# Side-chain swaps in a nanobody against a thioredoxin-like protein

The target is a thioredoxin-like protein from Mucoromycotina: MSIFSWFSTSPSSPSDADDVTKKDTCYHIEGFLSCSYFHTATEAADRLSVKYPNVKVDVSAYTKQQWPERSSELRKEFNTQHRTSPFIYEGCSAGQQNVVGGYSEFAKLIKATYKVNVPRD

Our starting nanobody, numbered sequentially along the chain, is: EVQLVESGGGLVQPGRSLTLSCAASGFSSSTYYMGWYRQAPGKQRELVAAIFGKRTFYADSVKGRFTISRDNAKNSIYLQMNSLRPEDTALYYCAAYEFSDGGFSEYWGQGTQVTVSS

Here is the predicted structure of the unmutated complex.
Amino acid sequence: MSIFSWFSTSPSSPSDADDVTKKDTCYHIEGFLSCSYFHTATEAADRLSVKYPNVKVDVSAYTKQQWPERSSELRKEFNTQHRTSPFIYEGCSAGQQNVVGGYSEFAKLIKATYKVNVPRD
Amino acid sequence: EVQLVESGGGLVQPGRSLTLSCAASGFSSSTYYMGWYRQAPGKQRELVAAIFGKRTFYADSVKGRFTISRDNAKNSIYLQMNSLRPEDTALYYCAAYEFSDGGFSEYWGQGTQVTVSS
Repeated sequence: MSIFSWFSTSPSSPSDADDVTKKDTCYHIEGFLSCSYFHTATEAADRLSVKYPNVKVDVSAYTKQQWPERSSELRKEFNTQHRTSPFIYEGCSAGQQNVVGGYSEFAKLIKATYKVNVPRD
Repeated sequence: EVQLVESGGGLVQPGRSLTLSCAASGFSSSTYYMGWYRQAPGKQRELVAAIFGKRTFYADSVKGRFTISRDNAKNSIYLQMNSLRPEDTALYYCAAYEFSDGGFSEYWGQGTQVTVSS
């Protein structure tokens, strides 16, 4: 299967009257460079933001050696037990951000919201 | 079949510049991640620079001196190495990731030697 098939638009989108795909949305993806799911999440998010310009994507990349300290900072900041890469959260304003989780949670969220296909789900 | 071929290594004096090239072939789609790694004798292989999507990463030891770039038409990456130091002496490897239906694959070249010496 080519990469083109995993990002196709579904035939049924949310209605325009209450269309969440037109809401300003900010995803933050943090992870380490040797993590395959970090790159999968980043590519999926980038393609989503091309398709839906109201989706903004912010990515922070670390070495595997740096990741434990950064992961600990994120767990403390968000009061969560998510410790793996990627660590994904949503919110356009500091103090109004919520944890999404790892790639599995992110994939589920964007498939449901935007009716898109994603890799490795 | 998938190949990564490095070139451009050599012997250079400290303070000089060198450009490495890595040509990728045999991939079924564009690669998302390509990067340069190096291994000096007696040391572990370390990441030098990477390009992934529209983003770049540089190891602290090379920031401001090395620049990674990509030519998508040729499916190639380059490493411009300026202000070379003896500690940059290493075997430099190209690596790439490929996403497919069955998952994620990592590919490596055979390496090109860079020696920085008086």

Every structure and outcome here is a model's prediction, untested by experiment.

(1) The sequence containing F52A/F57W/Y97K is predicted to bind far more loosely than the start, our first working design. Before the swaps, binder F52 lies against target L33 and H39, binder F57 against target L33 and T63, and binder Y97 against target H39. Afterward, the nanobody cannot be placed reliably. Losing two aromatic rings may be costly, but we cannot single out one swap.

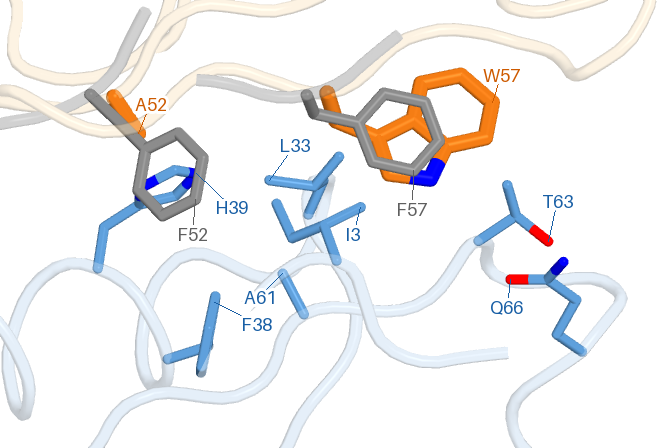
F52A and F57W near target L33, H39 and T63, with old side chains gray, new ones orange and target residues blue. Only one of the repeated predictions is pictured each time, with dashes for its possible hydrogen bonds; the text counts only contacts that most of the models share.

(2) Next comes Y32Q/F52I, whose modelled binding is weaker than the working design's. Binder Y32 rests on target T42 and E43, so both swaps take rings away from the helix that carries target H39. No dependable pose shows what their replacements do.

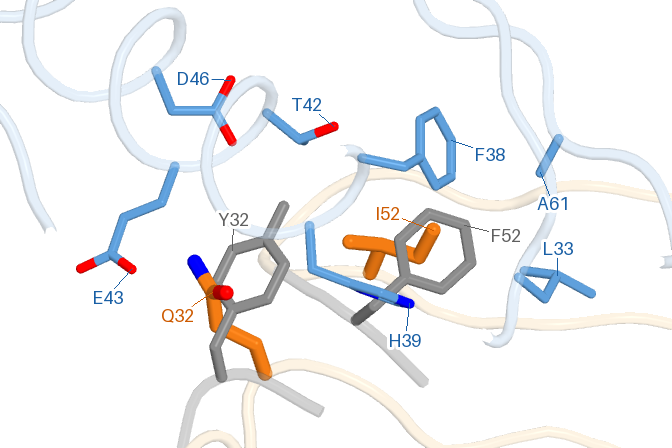
Y32Q/F52I beside target L33, H39, T42 and E43.

(3) The predicted binding call for F52K/F99Y is a loss. Both phenylalanines touch target H39, and the candidate's own contacts are uncertain. A charged lysine may be unwelcome beside the hydrophobic target L33, though the added hydroxyl at binder position 99 could also matter.

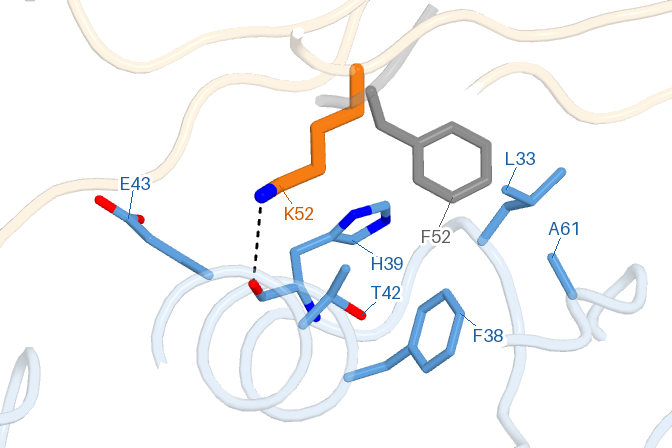
F52K near target L33, F38 and H39.

(4) The F52I variant is expected to bind worse. This single swap is enough to leave the pose unresolved. Isoleucine is still hydrophobic, so we infer that, in this design, target L33 and H39 prefer the reach and flat face of a ring.

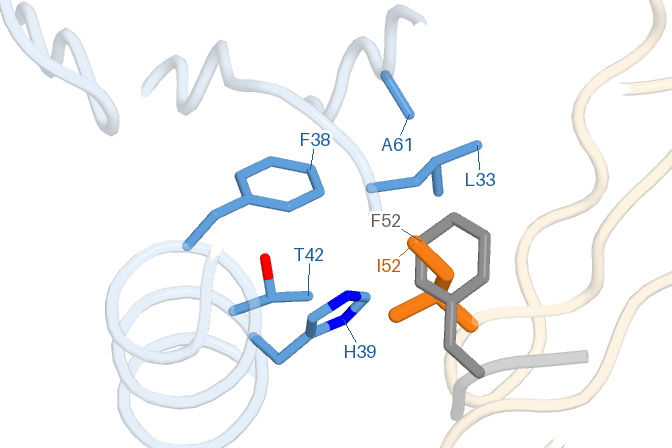
F52I among target L33, F38, H39 and T42.

(5) For K54E/Y97E/F104Y, we compute weaker binding. In the working design, binder K54 grazes target D46, while binder Y97 and F104 meet target H39 and S36, respectively. Two new carboxylates may be repelled by this acidic helix, but without a trustworthy pose that remains a guess.

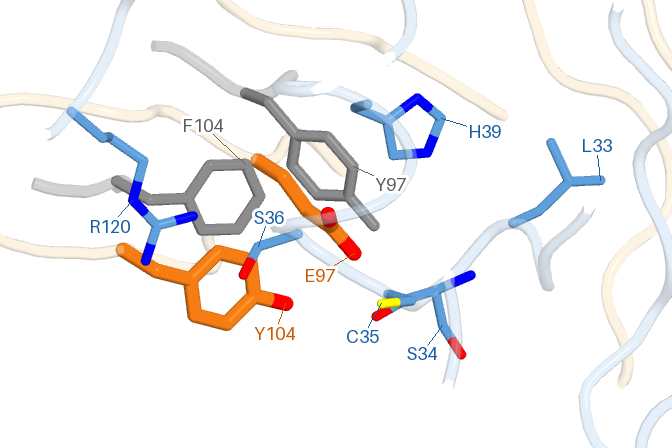
Y97E and F104Y near target S34, S36 and H39.

(6) The sequence containing F52N is predicted to bind much more loosely. A small polar amide replaces the ring on target L33 and H39, and no clear placement emerges. The loss exceeds that with isoleucine, suggesting that hydrophobic character matters here alongside shape.

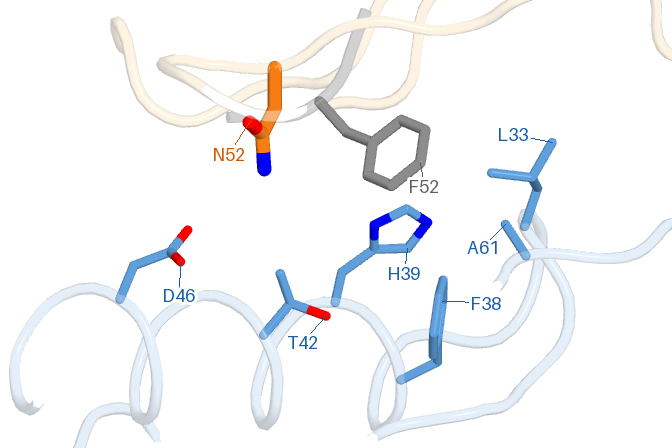
F52N beside target L33, F38 and H39.

(7) We turn to F52P/Y97F, and its computed binding is far weaker than the working design's. Both original rings contact target H39; the new arrangement is uncertain. Y97F removes only a hydroxyl, whereas proline removes an aromatic ring and constrains the CDR2 backbone. Proline is the likelier cause, though neither swap is tested alone.

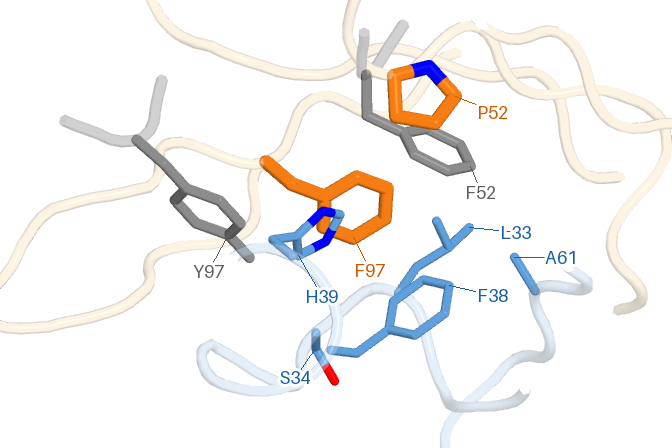
F52P/Y97F around target L33, S34 and H39.

(8) The modelled call for Y32N/Y97T is a loss of binding. Short polar side chains replace tyrosines that together cover target H39, T42 and E43, and the pose becomes unreliable. Perhaps too little surface remains against that helix. The start is still our working design.

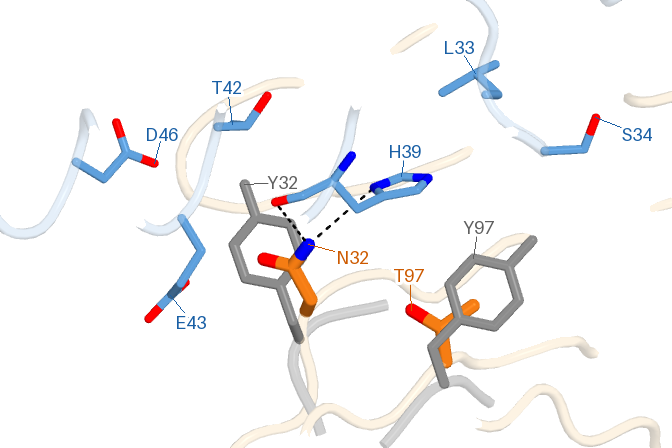
Y32N/Y97T near target H39, T42 and E43.

(9) The Y32N/R55Y/F104E variant is predicted to bind better. The pose shifts, and binder N32 keeps no lasting contact where tyrosine met target T42 and E43. Binder position 55 trades a salt bridge to target D46 for a hydrogen bond, and its new ring lies along target T42, D46 and V59. Binder E104 stays against target S36 and adds a hydrogen bond to its backbone. Pairing packing with hydrogen bonds plausibly helps, although we cannot apportion credit. All three swaps carry forward.

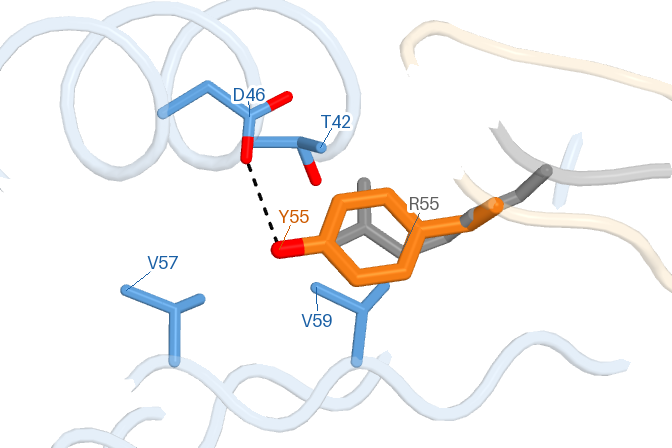
R55Y beside target T42, D46 and V59.

(10) For Y33M/F57V, we compute tighter binding. Binder M33 keeps the tyrosine's contacts with target L33 and H39, while binder V57 only brushes target L33 and A61, where phenylalanine packed. Elsewhere, binder T31 gains a hydrogen bond to target E43. Less bulk may let the loops settle, but the local contacts do not explain the gain. Both swaps join the working design.

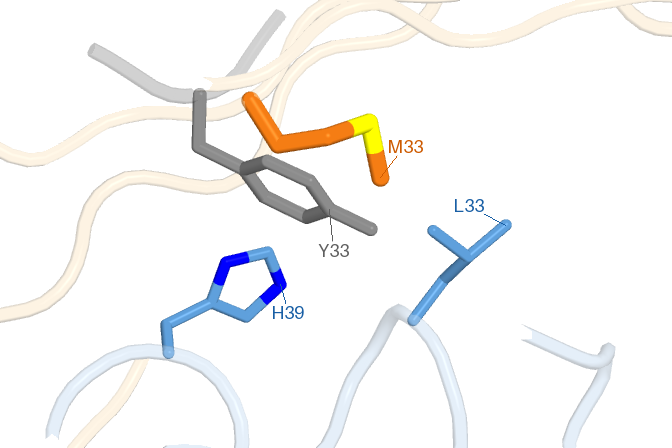
Y33M with target L33 and H39.

(11) The sequence containing F52I, on this new background, is predicted to bind about as tightly. Binder F52 now spans target L33, F38, H39, T42, V59 and A61; isoleucine keeps only F38 and T42. Other contacts rearrange: binder N32 gains hydrogen bonds to target H39 and T42, while binder T31 loses its bond to target E43. Such compensation may explain why a previously harmful swap is tolerated. We keep F52.

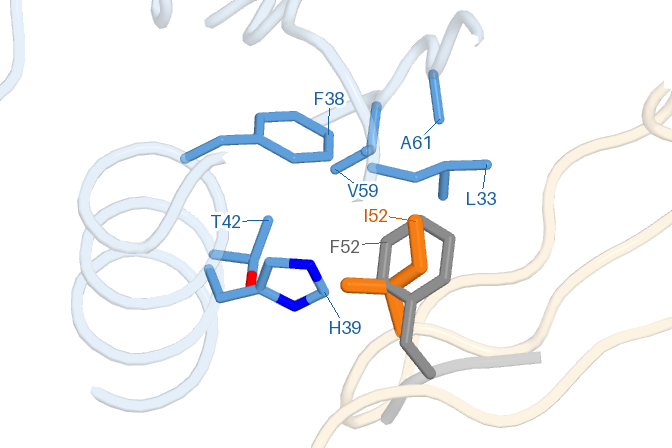
F52I among target L33, F38, H39, T42, V59 and A61.

(12) Now consider V57K/G103P, whose expected binding is far weaker than the working design's. Binder V57 skims target L33 and A61, binder G103 skims target S36, and the candidate has no credible pose. Either a charge beside a hydrophobic patch or a stiffened CDR3 could be responsible.

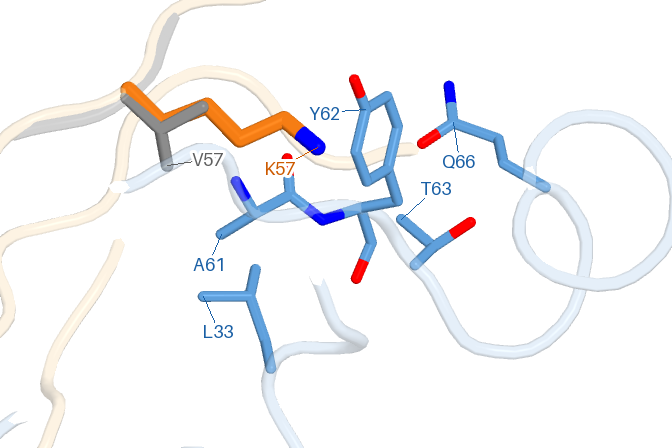
V57K laid onto the earlier design's pose, near target L33, A61 and T63.

(13) The predicted binding call for F52M is a large loss. Of the ring's broad footprint, methionine retains only target H39 and T42, and binder Y55 also loses its packing on target T42. A flexible chain may support this region poorly. Yet isoleucine also sheds contacts and is tolerated in this background, so lost packing cannot be the whole explanation.

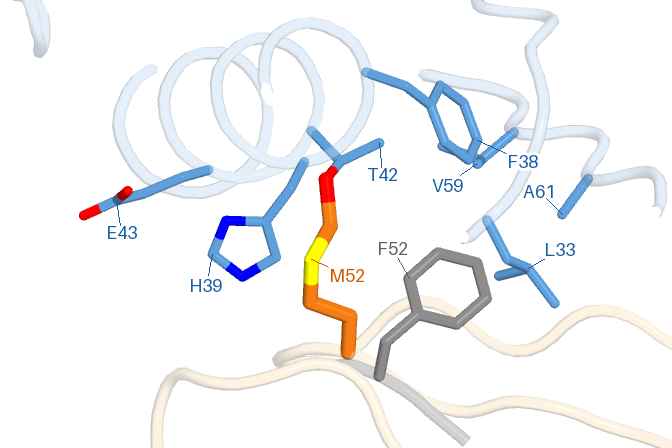
F52M near target L33, F38, H39 and T42.

(14) The F99N variant is modelled to bind far worse. Binder F99, in CDR3, covers target S34, C35, S36 and H39, whereas asparagine reaches only S36. Hydrogen bonds from binder T31 and Y55 to the target helix also disappear. New contacts from binder K54 and E104 apparently cannot replace a broad aromatic surface.

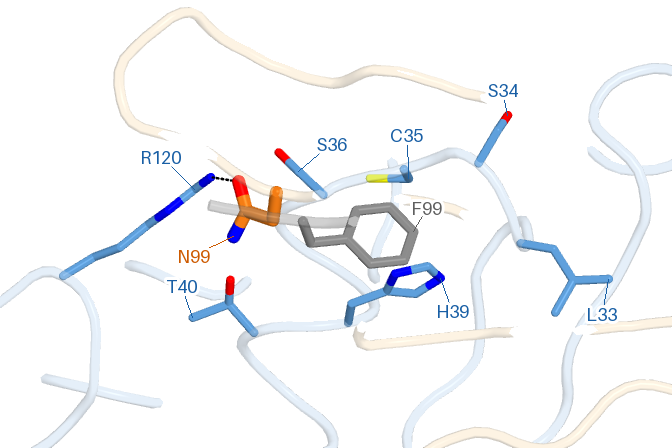
F99N beside target S34, C35, S36 and H39.

(15) For G53K, we compute tighter binding. This CDR2 glycine has no persistent target contact, but lysine forms a hydrogen bond to target T42 and a salt bridge with target D46. Its long, positive side chain seems well matched to the acidic helix. The pose also shifts, bringing binder V57 onto target Y62 and T63 and taking binder L47 and A50 off target L33. K53 enters the working design.

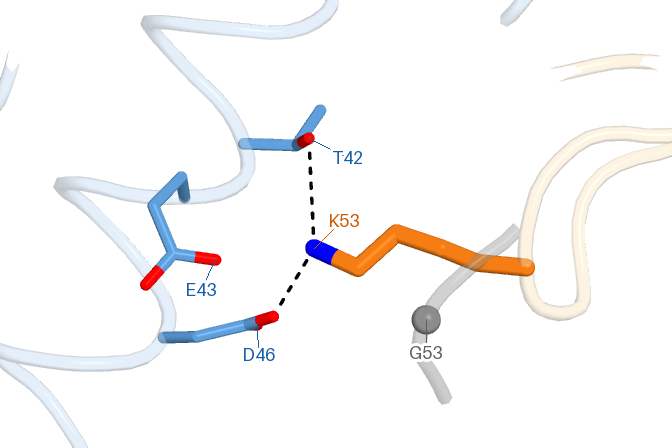
G53K with target T42, E43 and D46.

(16) The sequence containing M33S is predicted to bind far more loosely. Binder M33, in CDR1, sits against target L33, S34 and H39, while serine scarcely reaches L33 and H39. The nanobody moves, losing the K53 hydrogen bond and the V57 contacts with target Y62 and T63. Serine is probably too short to support this arrangement.

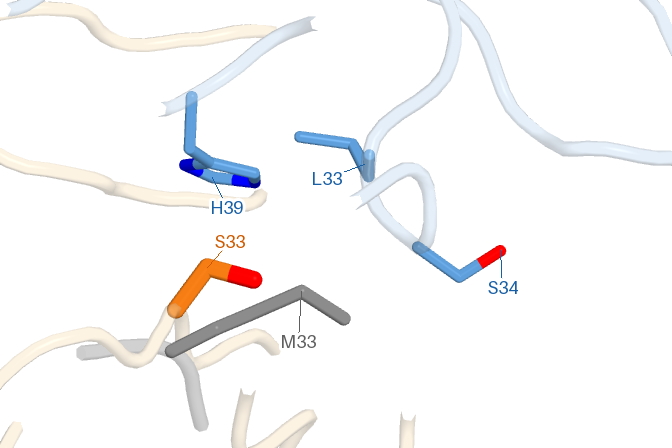
M33S near target L33, S34 and H39.

(17) Our next candidate is M33Q, and its modelled binding is on par with the working design's. Glutamine preserves packing on target L33 and S34 and hydrogen-bonds to target H39, while binder K53 adds a salt bridge to target E43. Polarity seems acceptable given enough length, though the extra bonds bring no net gain. We keep methionine.

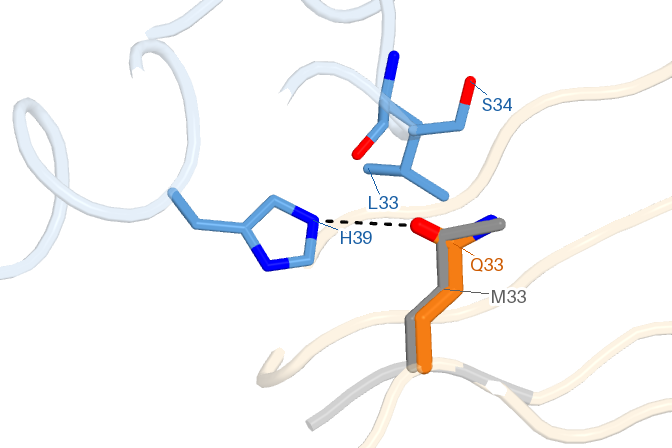
M33Q near target L33, S34 and H39.

(18) The M33Y variant is predicted to bind better. Tyrosine, the starting residue, touches target L33, S34 and H39 just as methionine does, and binder Y97 gains contact with target S34. A rigid ring may fill this space more snugly, and we keep it. This hints that F57V drives the gain in candidate 10, although the background has since changed.

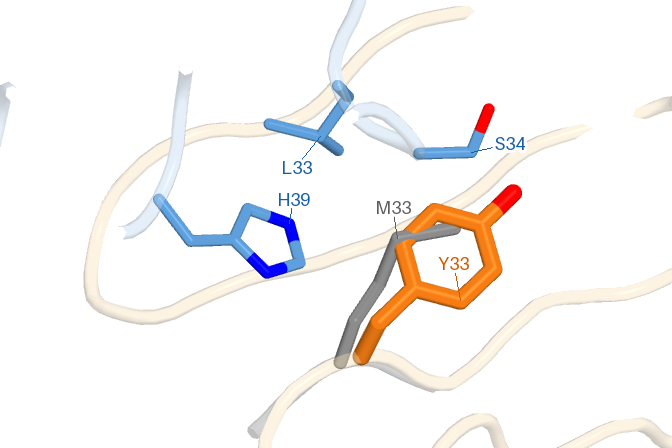
M33Y near target L33, S34 and H39.

The best design overall carries Y32N/G53K/R55Y/F57V/F104E and is predicted to bind far better than the start, with a confidently modelled interface. Its sequence is: EVQLVESGGGLVQPGRSLTLSCAASGFSSSTNYMGWYRQAPGKQRELVAAIFKKYTVYADSVKGRFTISRDNAKNSIYLQMNSLRPEDTALYYCAAYEFSDGGESEYWGQGTQVTVSS

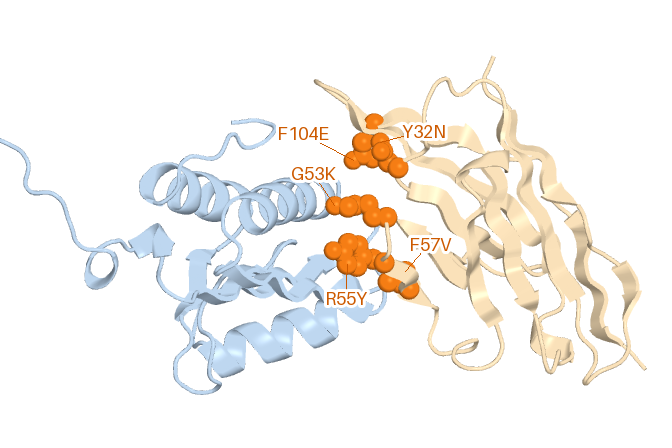
The whole final complex, with the target pale blue, the binder pale orange and side chains that differ from the start as orange spheres.

So what does this target want? The predictions favor an aromatic cluster around target L33 and H39, supplied by binder Y33, F52 and F99, with Y97 alongside on target S34. Toward target T42 and D46, they favor lysine at binder position 53, a benefit seen from that swap alone. Binder Y55 on target T42 and V59, and a compact V57 on target L33 and A61 through T63, also fit, though each arrives with other swaps. Binder Y58 and D60 add hydrogen bonds to target Q66.

The predictions disfavor small polar residues at binder positions 33, 52 and 99, and no replacement tried improves on F52. Prolines in the binding loops and charges beside target L33 also look risky, on evidence from combined swaps only. Finally, they favor judging each swap in its current background, because the same change can be costly in one design and neutral in another.